Scientist: The binder covers a patch of loops, strand residues and a short helical stretch on its target, an AMP-binding enzyme C-terminal domain-containing protein.

The target sequence is: MGRGKDMIISGGLNVYPKEVEDVMDNMEIVKESAVVAAPHPDFGEAVVAVVVKSRSAEKMDDEEFKKKIVAECKKELANYKIPKKVFVLKELPRNAMGKVQKKQLRDEYKNLFAEK

The starting design, an 82-residue minibinder, is: SREEAALLALYAEFLEPADWAELQRRLSPRLLARYARYVVENGEGAATVPAGLSEDDAYMVGQLNDDPIFQRFRRRYVRARQ

The predicted pose of the binder on its target:
Amino acid sequence: MGRGKDMIISGGLNVYPKEVEDVMDNMEIVKESAVVAAPHPDFGEAVVAVVVKSRSAEKMDDEEFKKKIVAECKKELANYKIPKKVFVLKELPRNAMGKVQKKQLRDEYKNLFAEK
Amino acid sequence: SREEAALLALYAEFLEPADWAELQRRLSPRLLARYARYVVENGEGAATVPAGLSEDDAYMVGQLNDDPIFQRFRRRYVRARQ
Repeated sequence: MGRGKDMIISGGLNVYPKEVEDVMDNMEIVKESAVVAAPHPDFGEAVVAVVVKSRSAEKMDDEEFKKKIVAECKKELANYKIPKKVFVLKELPRNAMGKVQKKQLRDEYKNLFAEK
Repeated sequence: SREEAALLALYAEFLEPADWAELQRRLSPRLLARYARYVVENGEGAATVPAGLSEDDAYMVGQLNDDPIFQRFRRRYVRARQ
């Protein structure tokens, strides 16, 4: 369980990023992941996943990789916890102390769903 | 719109006031109307996500069908049509 301020509320339902991250991080093709909320006009917040390929998946097409991520999440998680969007990055953003910068990710995706 | 208002009125008809108030706090009127339309169009089949839905609709239906309030709404609507 993560801290309350990291919790995502999608359609009024609580999503804990670590639960979603653990599913993805257990996959052989995943090196690391980060899950954040993005504002959504209909749900309030939507689950967004940012995923880094492991070495074994470096040559895999990004779209094929994203499909495998979503499929694994569908196997393991209730529907409201499944990422609405998956982004593939070469590395997660980190501060000088090595901590993943989820605020930077939230800022980057704050308008992802806004035009609707 | 007139159609959106008619669809939203279904929630007031088939849900207890507290349940309907909760949905209005949680979700946009647009999304609520889209789900009500889905239930109207699919009847008994609404409990299972049909093939052929757009990606956005499939996501919405998958998420909302698991919610107890929407389950009550769907069951009551379908029952009234029998």

What does that surface offer?

Colleague: The target presents aromatic rings at Phe43 and Tyr80, opposite charges at Asp42 and Lys84, an amide at Asn79, and a glycine-rich turn from Ser10 to Leu13. All structures and outcomes here are computed by a model, with nothing measured in a lab.

Scientist: The first candidate has glutamate in place of the binder's Gln63, which hydrogen-bonds to target Ser10 and rests against Phe43 and Tyr80. Stronger binder, weaker binder or no change?

Colleague: A far weaker binder, as predicted, so the starting design remains the parent sequence. No reliable pose emerges, perhaps because burying a charge beside aromatic rings is costly.

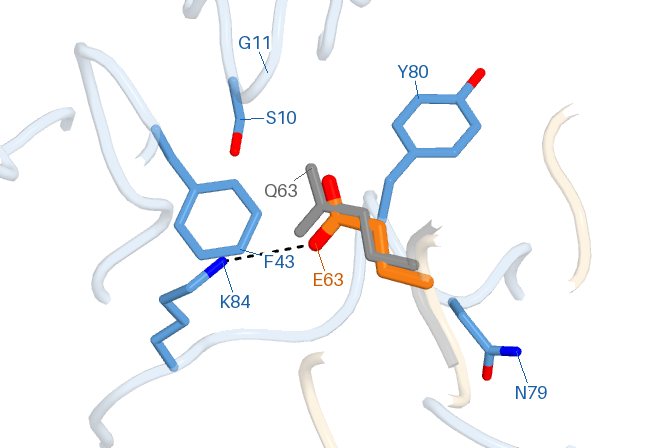
Glutamate (orange) in place of Gln63 (gray), with target residues in blue, including Ser10, Phe43 and Tyr80. Dashes in these pictures mark polar contacts in a single prediction; the text counts only contacts that most of the models share.

Scientist: Binder Arg34 only grazes target Asp42. Is methionine in place of Arg34 a gain or a loss?

Colleague: A large predicted loss, and the model cannot place the binder confidently. So slight a contact hardly explains that, though positive charge near Asp42 may matter.

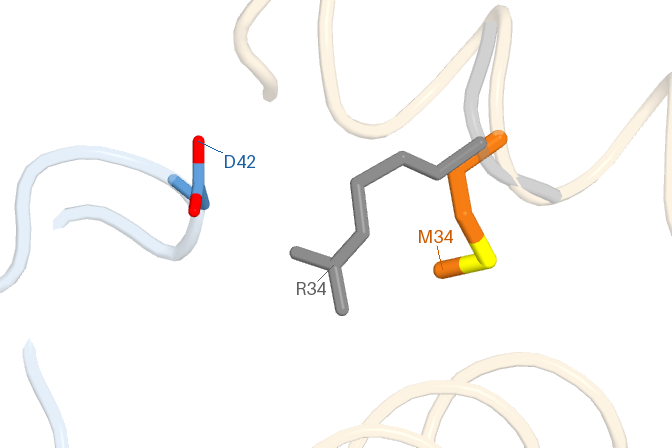
Methionine in place of Arg34, with target Asp42.

Scientist: Tryptophan in place of Phe73, in the binder's fifth helix, with no lasting target contact: good idea or bad?

Colleague: Good idea; predicted affinity rises, and this candidate becomes the parent sequence. The tryptophan makes no lasting contact either, so the interface offers no explanation.

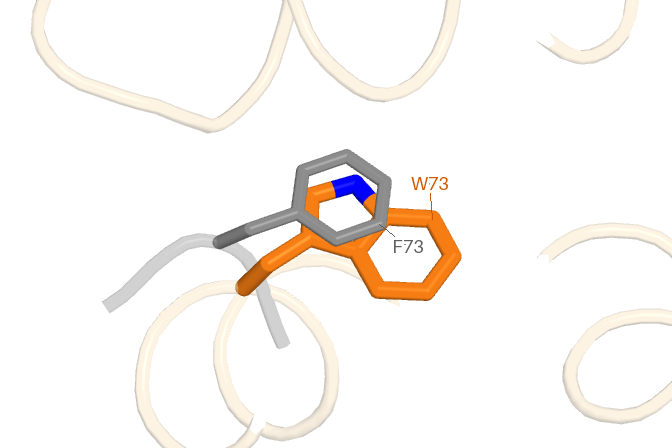
Tryptophan in place of Phe73, with no target residue near enough to draw.

Scientist: Binder Tyr59 lies against target Phe43 and Lys84 and hydrogen-bonds to the Ile82 backbone. How would you sort phenylalanine in place of Tyr59: stronger, weaker or unchanged?

Colleague: Weaker, in the model. The ring still meets Phe43 and Lys84, but the hydrogen bond goes, as does a salt bridge from binder Arg34 to target Asp42. The tyrosine hydroxyl probably helps anchor the binder.

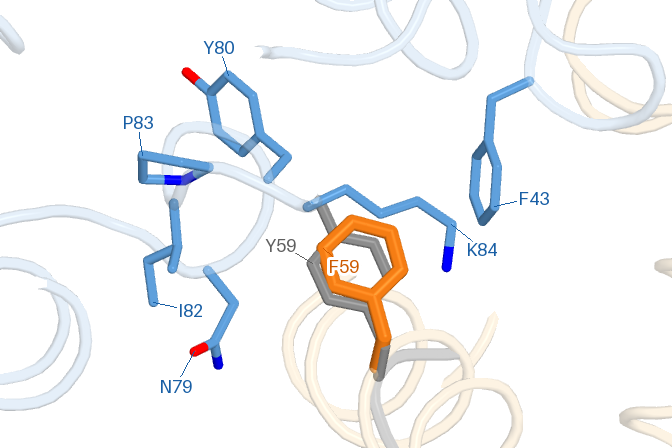
Phenylalanine in place of Tyr59, with target Phe43, Ile82 and Lys84.

Scientist: In the current parent sequence, Gln63 leans on target Phe43 and Tyr80. Would you call tryptophan in place of Gln63 a gain or a loss?

Colleague: A computed gain, and the edit is carried forward. Tryptophan keeps both neighbours and also reaches target Ser10, Gly11 and Leu13. A broad ring likely covers this largely nonpolar site better than an amide does.

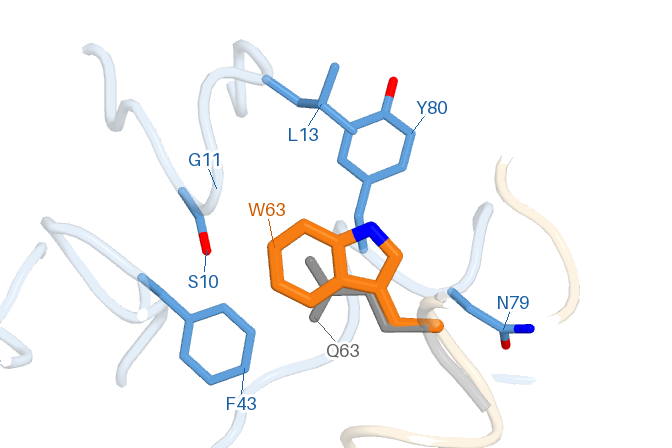
Tryptophan in place of Gln63, with target Ser10, Gly11, Leu13, Phe43 and Tyr80.

Scientist: Binder Glu55 just brushes target Lys84 and Lys85. Is aspartate in place of Glu55 a good idea or a bad one?

Colleague: Neither, really. Predicted binding holds about steady, and the parent sequence stays. The shorter acid has no consistent target contact, which suggests those glancing touches contribute little.

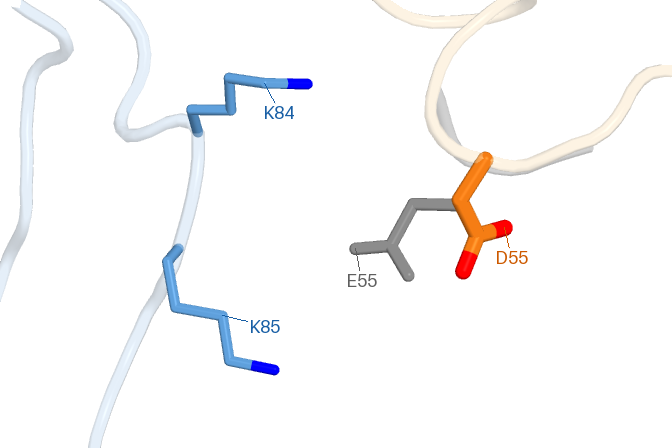
Aspartate in place of Glu55, with target Lys84 and Lys85.

Scientist: Take alanine in place of the binder's Gly62, whose backbone hydrogen-bonds to target Asn79. Stronger, weaker or the same?

Colleague: Stronger, by prediction, and alanine joins the parent sequence. The backbone bond is unchanged, so contacts don't account for it. Alanine favors helices more than glycine does, and may steady the binder's fourth helix.

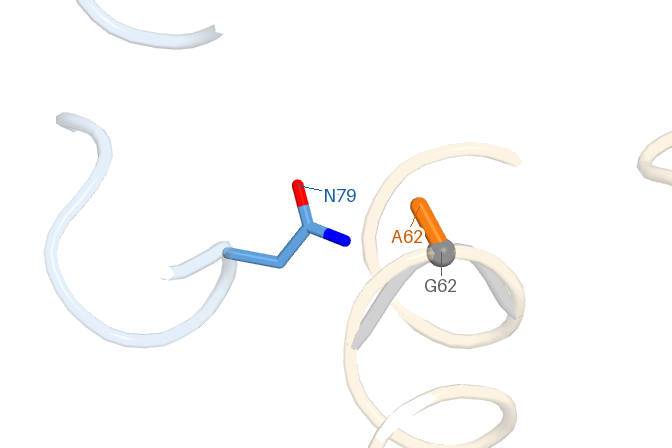
Alanine in place of Gly62, with target Asn79.

Scientist: What about isoleucine in place of Tyr59, the binder ring that meets target Phe43 and Lys84 and bonds to the Ile82 backbone? Gain or loss?

Colleague: A heavy loss is predicted, with no dependable bound arrangement. Isoleucine lacks both ring and hydroxyl, which may be why it costs more than phenylalanine does.

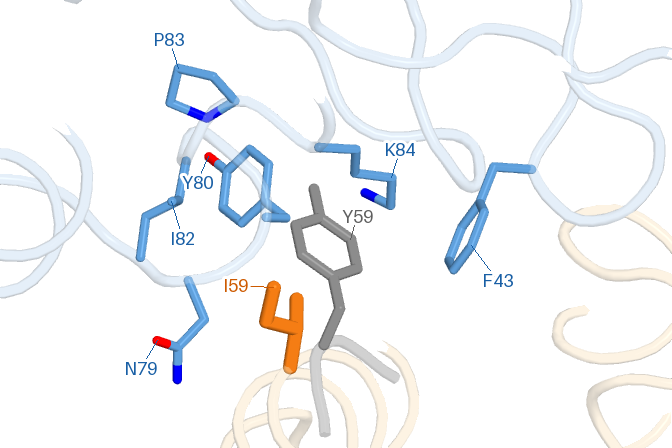
Isoleucine in place of Tyr59, with target Phe43, Ile82 and Lys84.

Scientist: Leu27, in a binder loop, sits against target Phe43. Lysine in place of Leu27: good idea or bad?

Colleague: Bad idea; modelled binding drops sharply. Lysine finds no steady partner. Binder Arg26 lets go of target Gly11, and binder Ser28 loses its backbone bond to target Asp42, while binder Arg30 picks up contacts with target Pro41 and Asp42. Losing a nonpolar anchor seems to shift the loop.

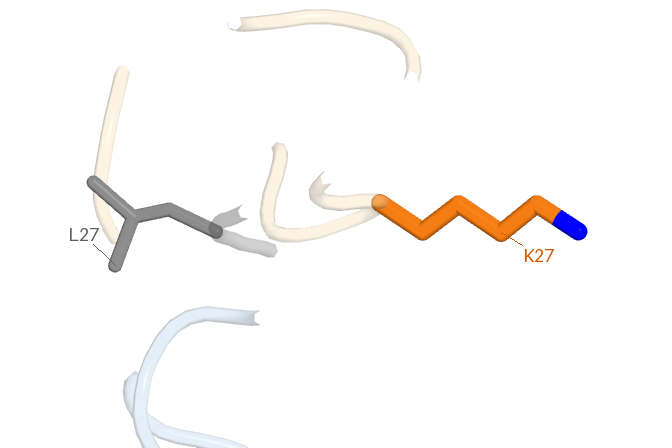
Lysine in place of Leu27, with the old binder laid onto the new pose and no target residue near enough to draw.

Scientist: Leu31, in the binder's third helix, touches target Asp42 and Phe43. Where does glutamate in place of Leu31 fall: stronger, weaker or unchanged?

Colleague: Much weaker in the prediction, which settles on no trustworthy pose. An acid here would probably repel Asp42 and deprive Phe43 of a nonpolar neighbour.

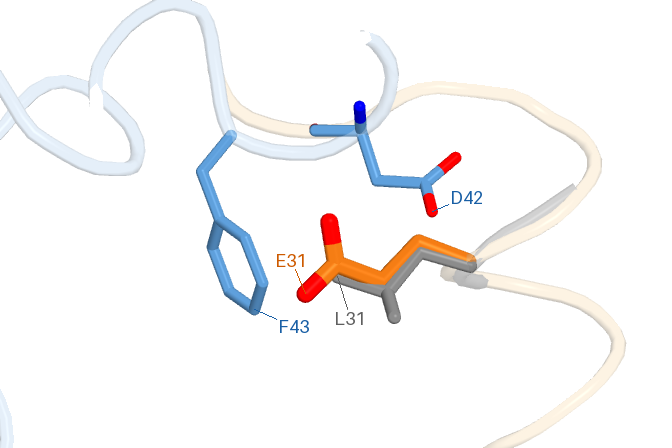
Glutamate in place of Leu31, laid onto the earlier design's pose, with target Asp42 and Phe43.

Scientist: Binder Asp66 hydrogen-bonds to target Asn79. In your view, is leucine in place of Asp66 a gain or a loss?

Colleague: A large computed loss. Leucine only skims Asn79. Its side chain cannot form hydrogen bonds, so the missing polar link is the likely cause.

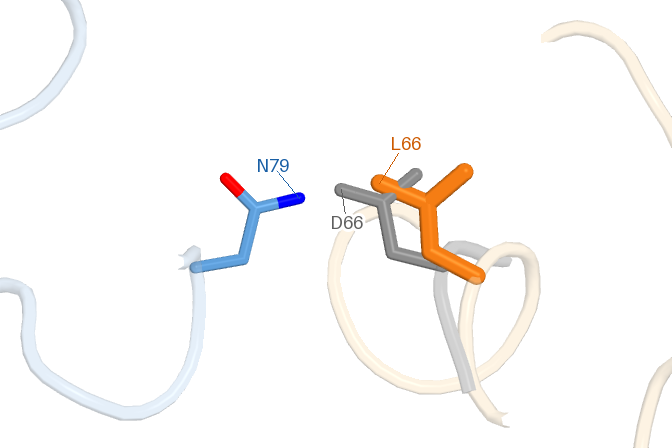
Leucine in place of Asp66, with target Asn79.

Scientist: Consider glutamate in place of Tyr59, the binder's contact with target Phe43, Ile82 and Lys84. Good idea or bad?

Colleague: Bad idea; expected affinity falls steeply. Glutamate forms a salt bridge with Lys84, but binder Asp56 loses its own, and the contacts from position 59 to Phe43 and Ile82 vanish. It apparently trades one bridge for another while giving up the ring and hydroxyl.

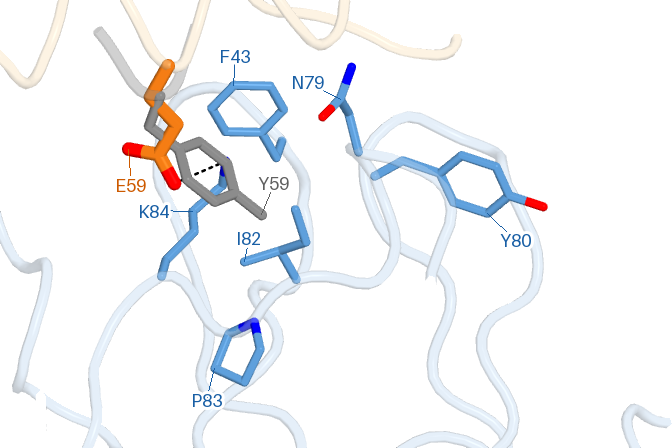
Glutamate in place of Tyr59, with target Phe43, Ile82 and Lys84.

Scientist: And glutamate in place of Asp56, the binder's salt-bridge partner for target Lys84? Stronger, weaker or no change?

Colleague: Weaker, the model says. The bridge is gone, and the glutamate lies near target Asp42, another negative charge. The extra length seems to put the acid in a less favorable spot.

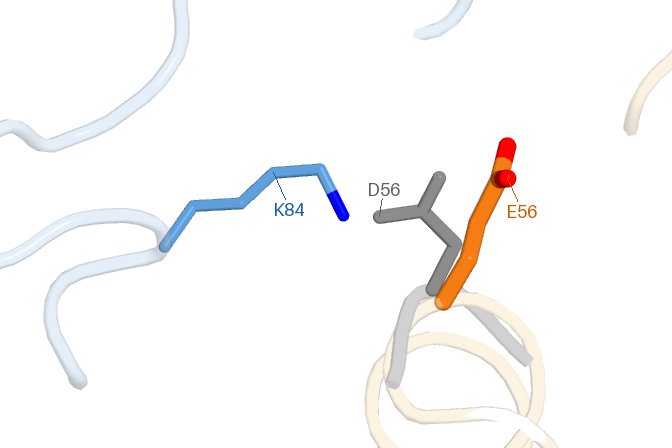
Glutamate in place of Asp56, with target Lys84.

Scientist: Binder Arg26 hydrogen-bonds to the target's Gly11 backbone and lies along Gly11, Gly12 and Leu13. Is tryptophan in place of Arg26 a gain or a loss?

Colleague: Seemingly neither; a predicted wash, so the parent sequence keeps arginine. Tryptophan covers target Ile9, Gly11 and Gly12 without the hydrogen bond. Its flat face may make up for what is lost.

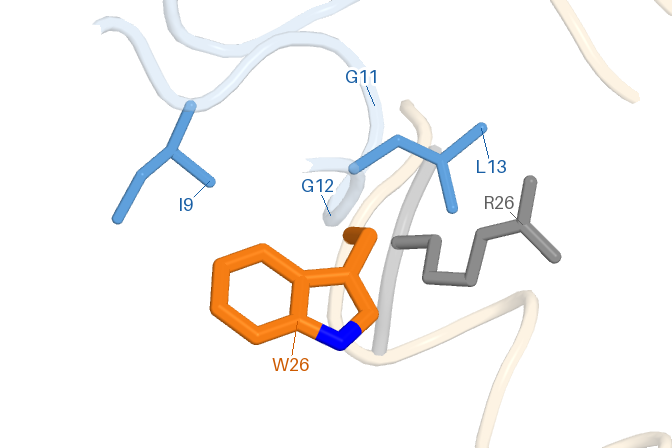
Tryptophan in place of Arg26, with target Ile9, Gly11, Gly12 and Leu13.

Scientist: Alanine in place of the binder's Leu31, which nestles against target Asp42 and Phe43: good idea or bad?

Colleague: Bad idea; predicted binding drops. Alanine touches Asp42 but no longer reaches Phe43, and binder Tyr59 loses Phe43 too. Leucine's bulk probably holds this cluster together, and shrinking it appears less disruptive than adding an acid.

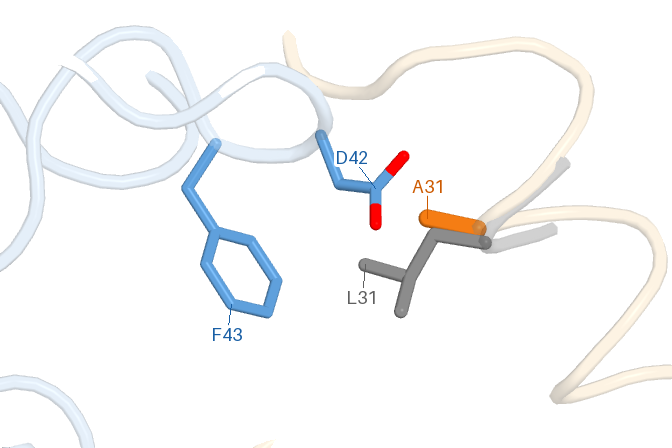
Alanine in place of Leu31, with target Asp42 and Phe43.

Scientist: Binder Trp63 contacts target Ser10, Gly11, Leu13, Phe43 and Tyr80. Is the candidate with phenylalanine in place of Trp63 stronger, weaker or unchanged?

Colleague: Far stronger, as modelled, and it becomes the parent sequence. Phenylalanine keeps all those contacts except Gly11, and binder Ala62 now presses against target Asn79. The site seems to favor an aromatic ring, and the smaller one may let the helix seat more snugly.

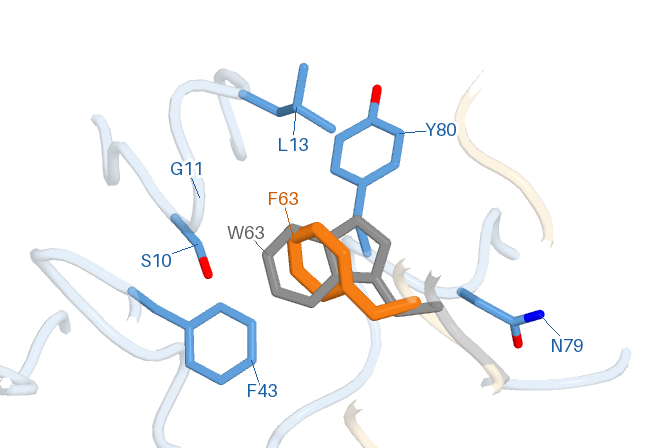
Phenylalanine in place of Trp63, with target Ser10, Leu13, Phe43, Asn79 and Tyr80.

Scientist: Which design comes out best overall?

Colleague: The one with alanine in place of Gly62, phenylalanine in place of Gln63 and tryptophan in place of Phe73. It is predicted to bind far better than the starting design, with a confidently modelled interface.

Its sequence is: SREEAALLALYAEFLEPADWAELQRRLSPRLLARYARYVVENGEGAATVPAGLSEDDAYMVAFLNDDPIFQRWRRRYVRARQ

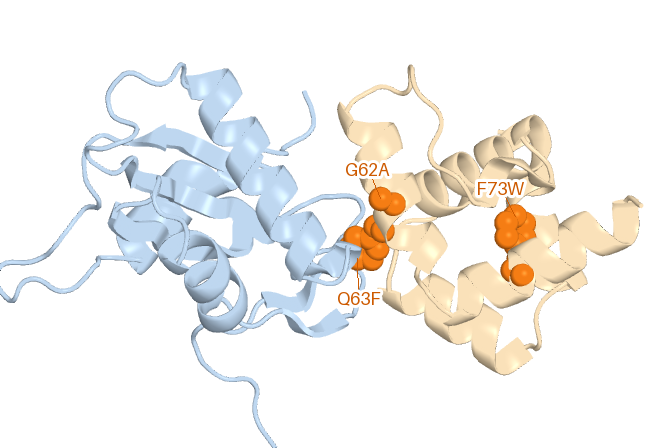
The whole final complex, with the target pale blue, the binder pale orange and side chains that differ from the start as orange spheres.

Scientist: So what does this target want from a binder?

Colleague: The predictions favor a nonpolar cluster around target Phe43: leucines at binder positions 27 and 31, tyrosine at 59 with its hydroxyl reaching the target's Ile82 backbone, and an aromatic ring at 63, preferably phenylalanine.

Around that cluster they favor well-placed polar groups. Binder Asp56 pairs with target Lys84, and binder Asp66 with target Asn79. Binder Ser28 and Arg30 engage target Asp42, though neither is varied, and arginine is preferred to methionine at 34. Alanine at 62 and tryptophan at 73 help for less certain reasons, while positions 26 and 55 each tolerate the edit tried.

The predictions argue against putting charges into the nonpolar cluster, trimming binder Leu31, removing the ring or hydroxyl of Tyr59, lengthening Asp56, or giving up the hydrogen bond from Asp66.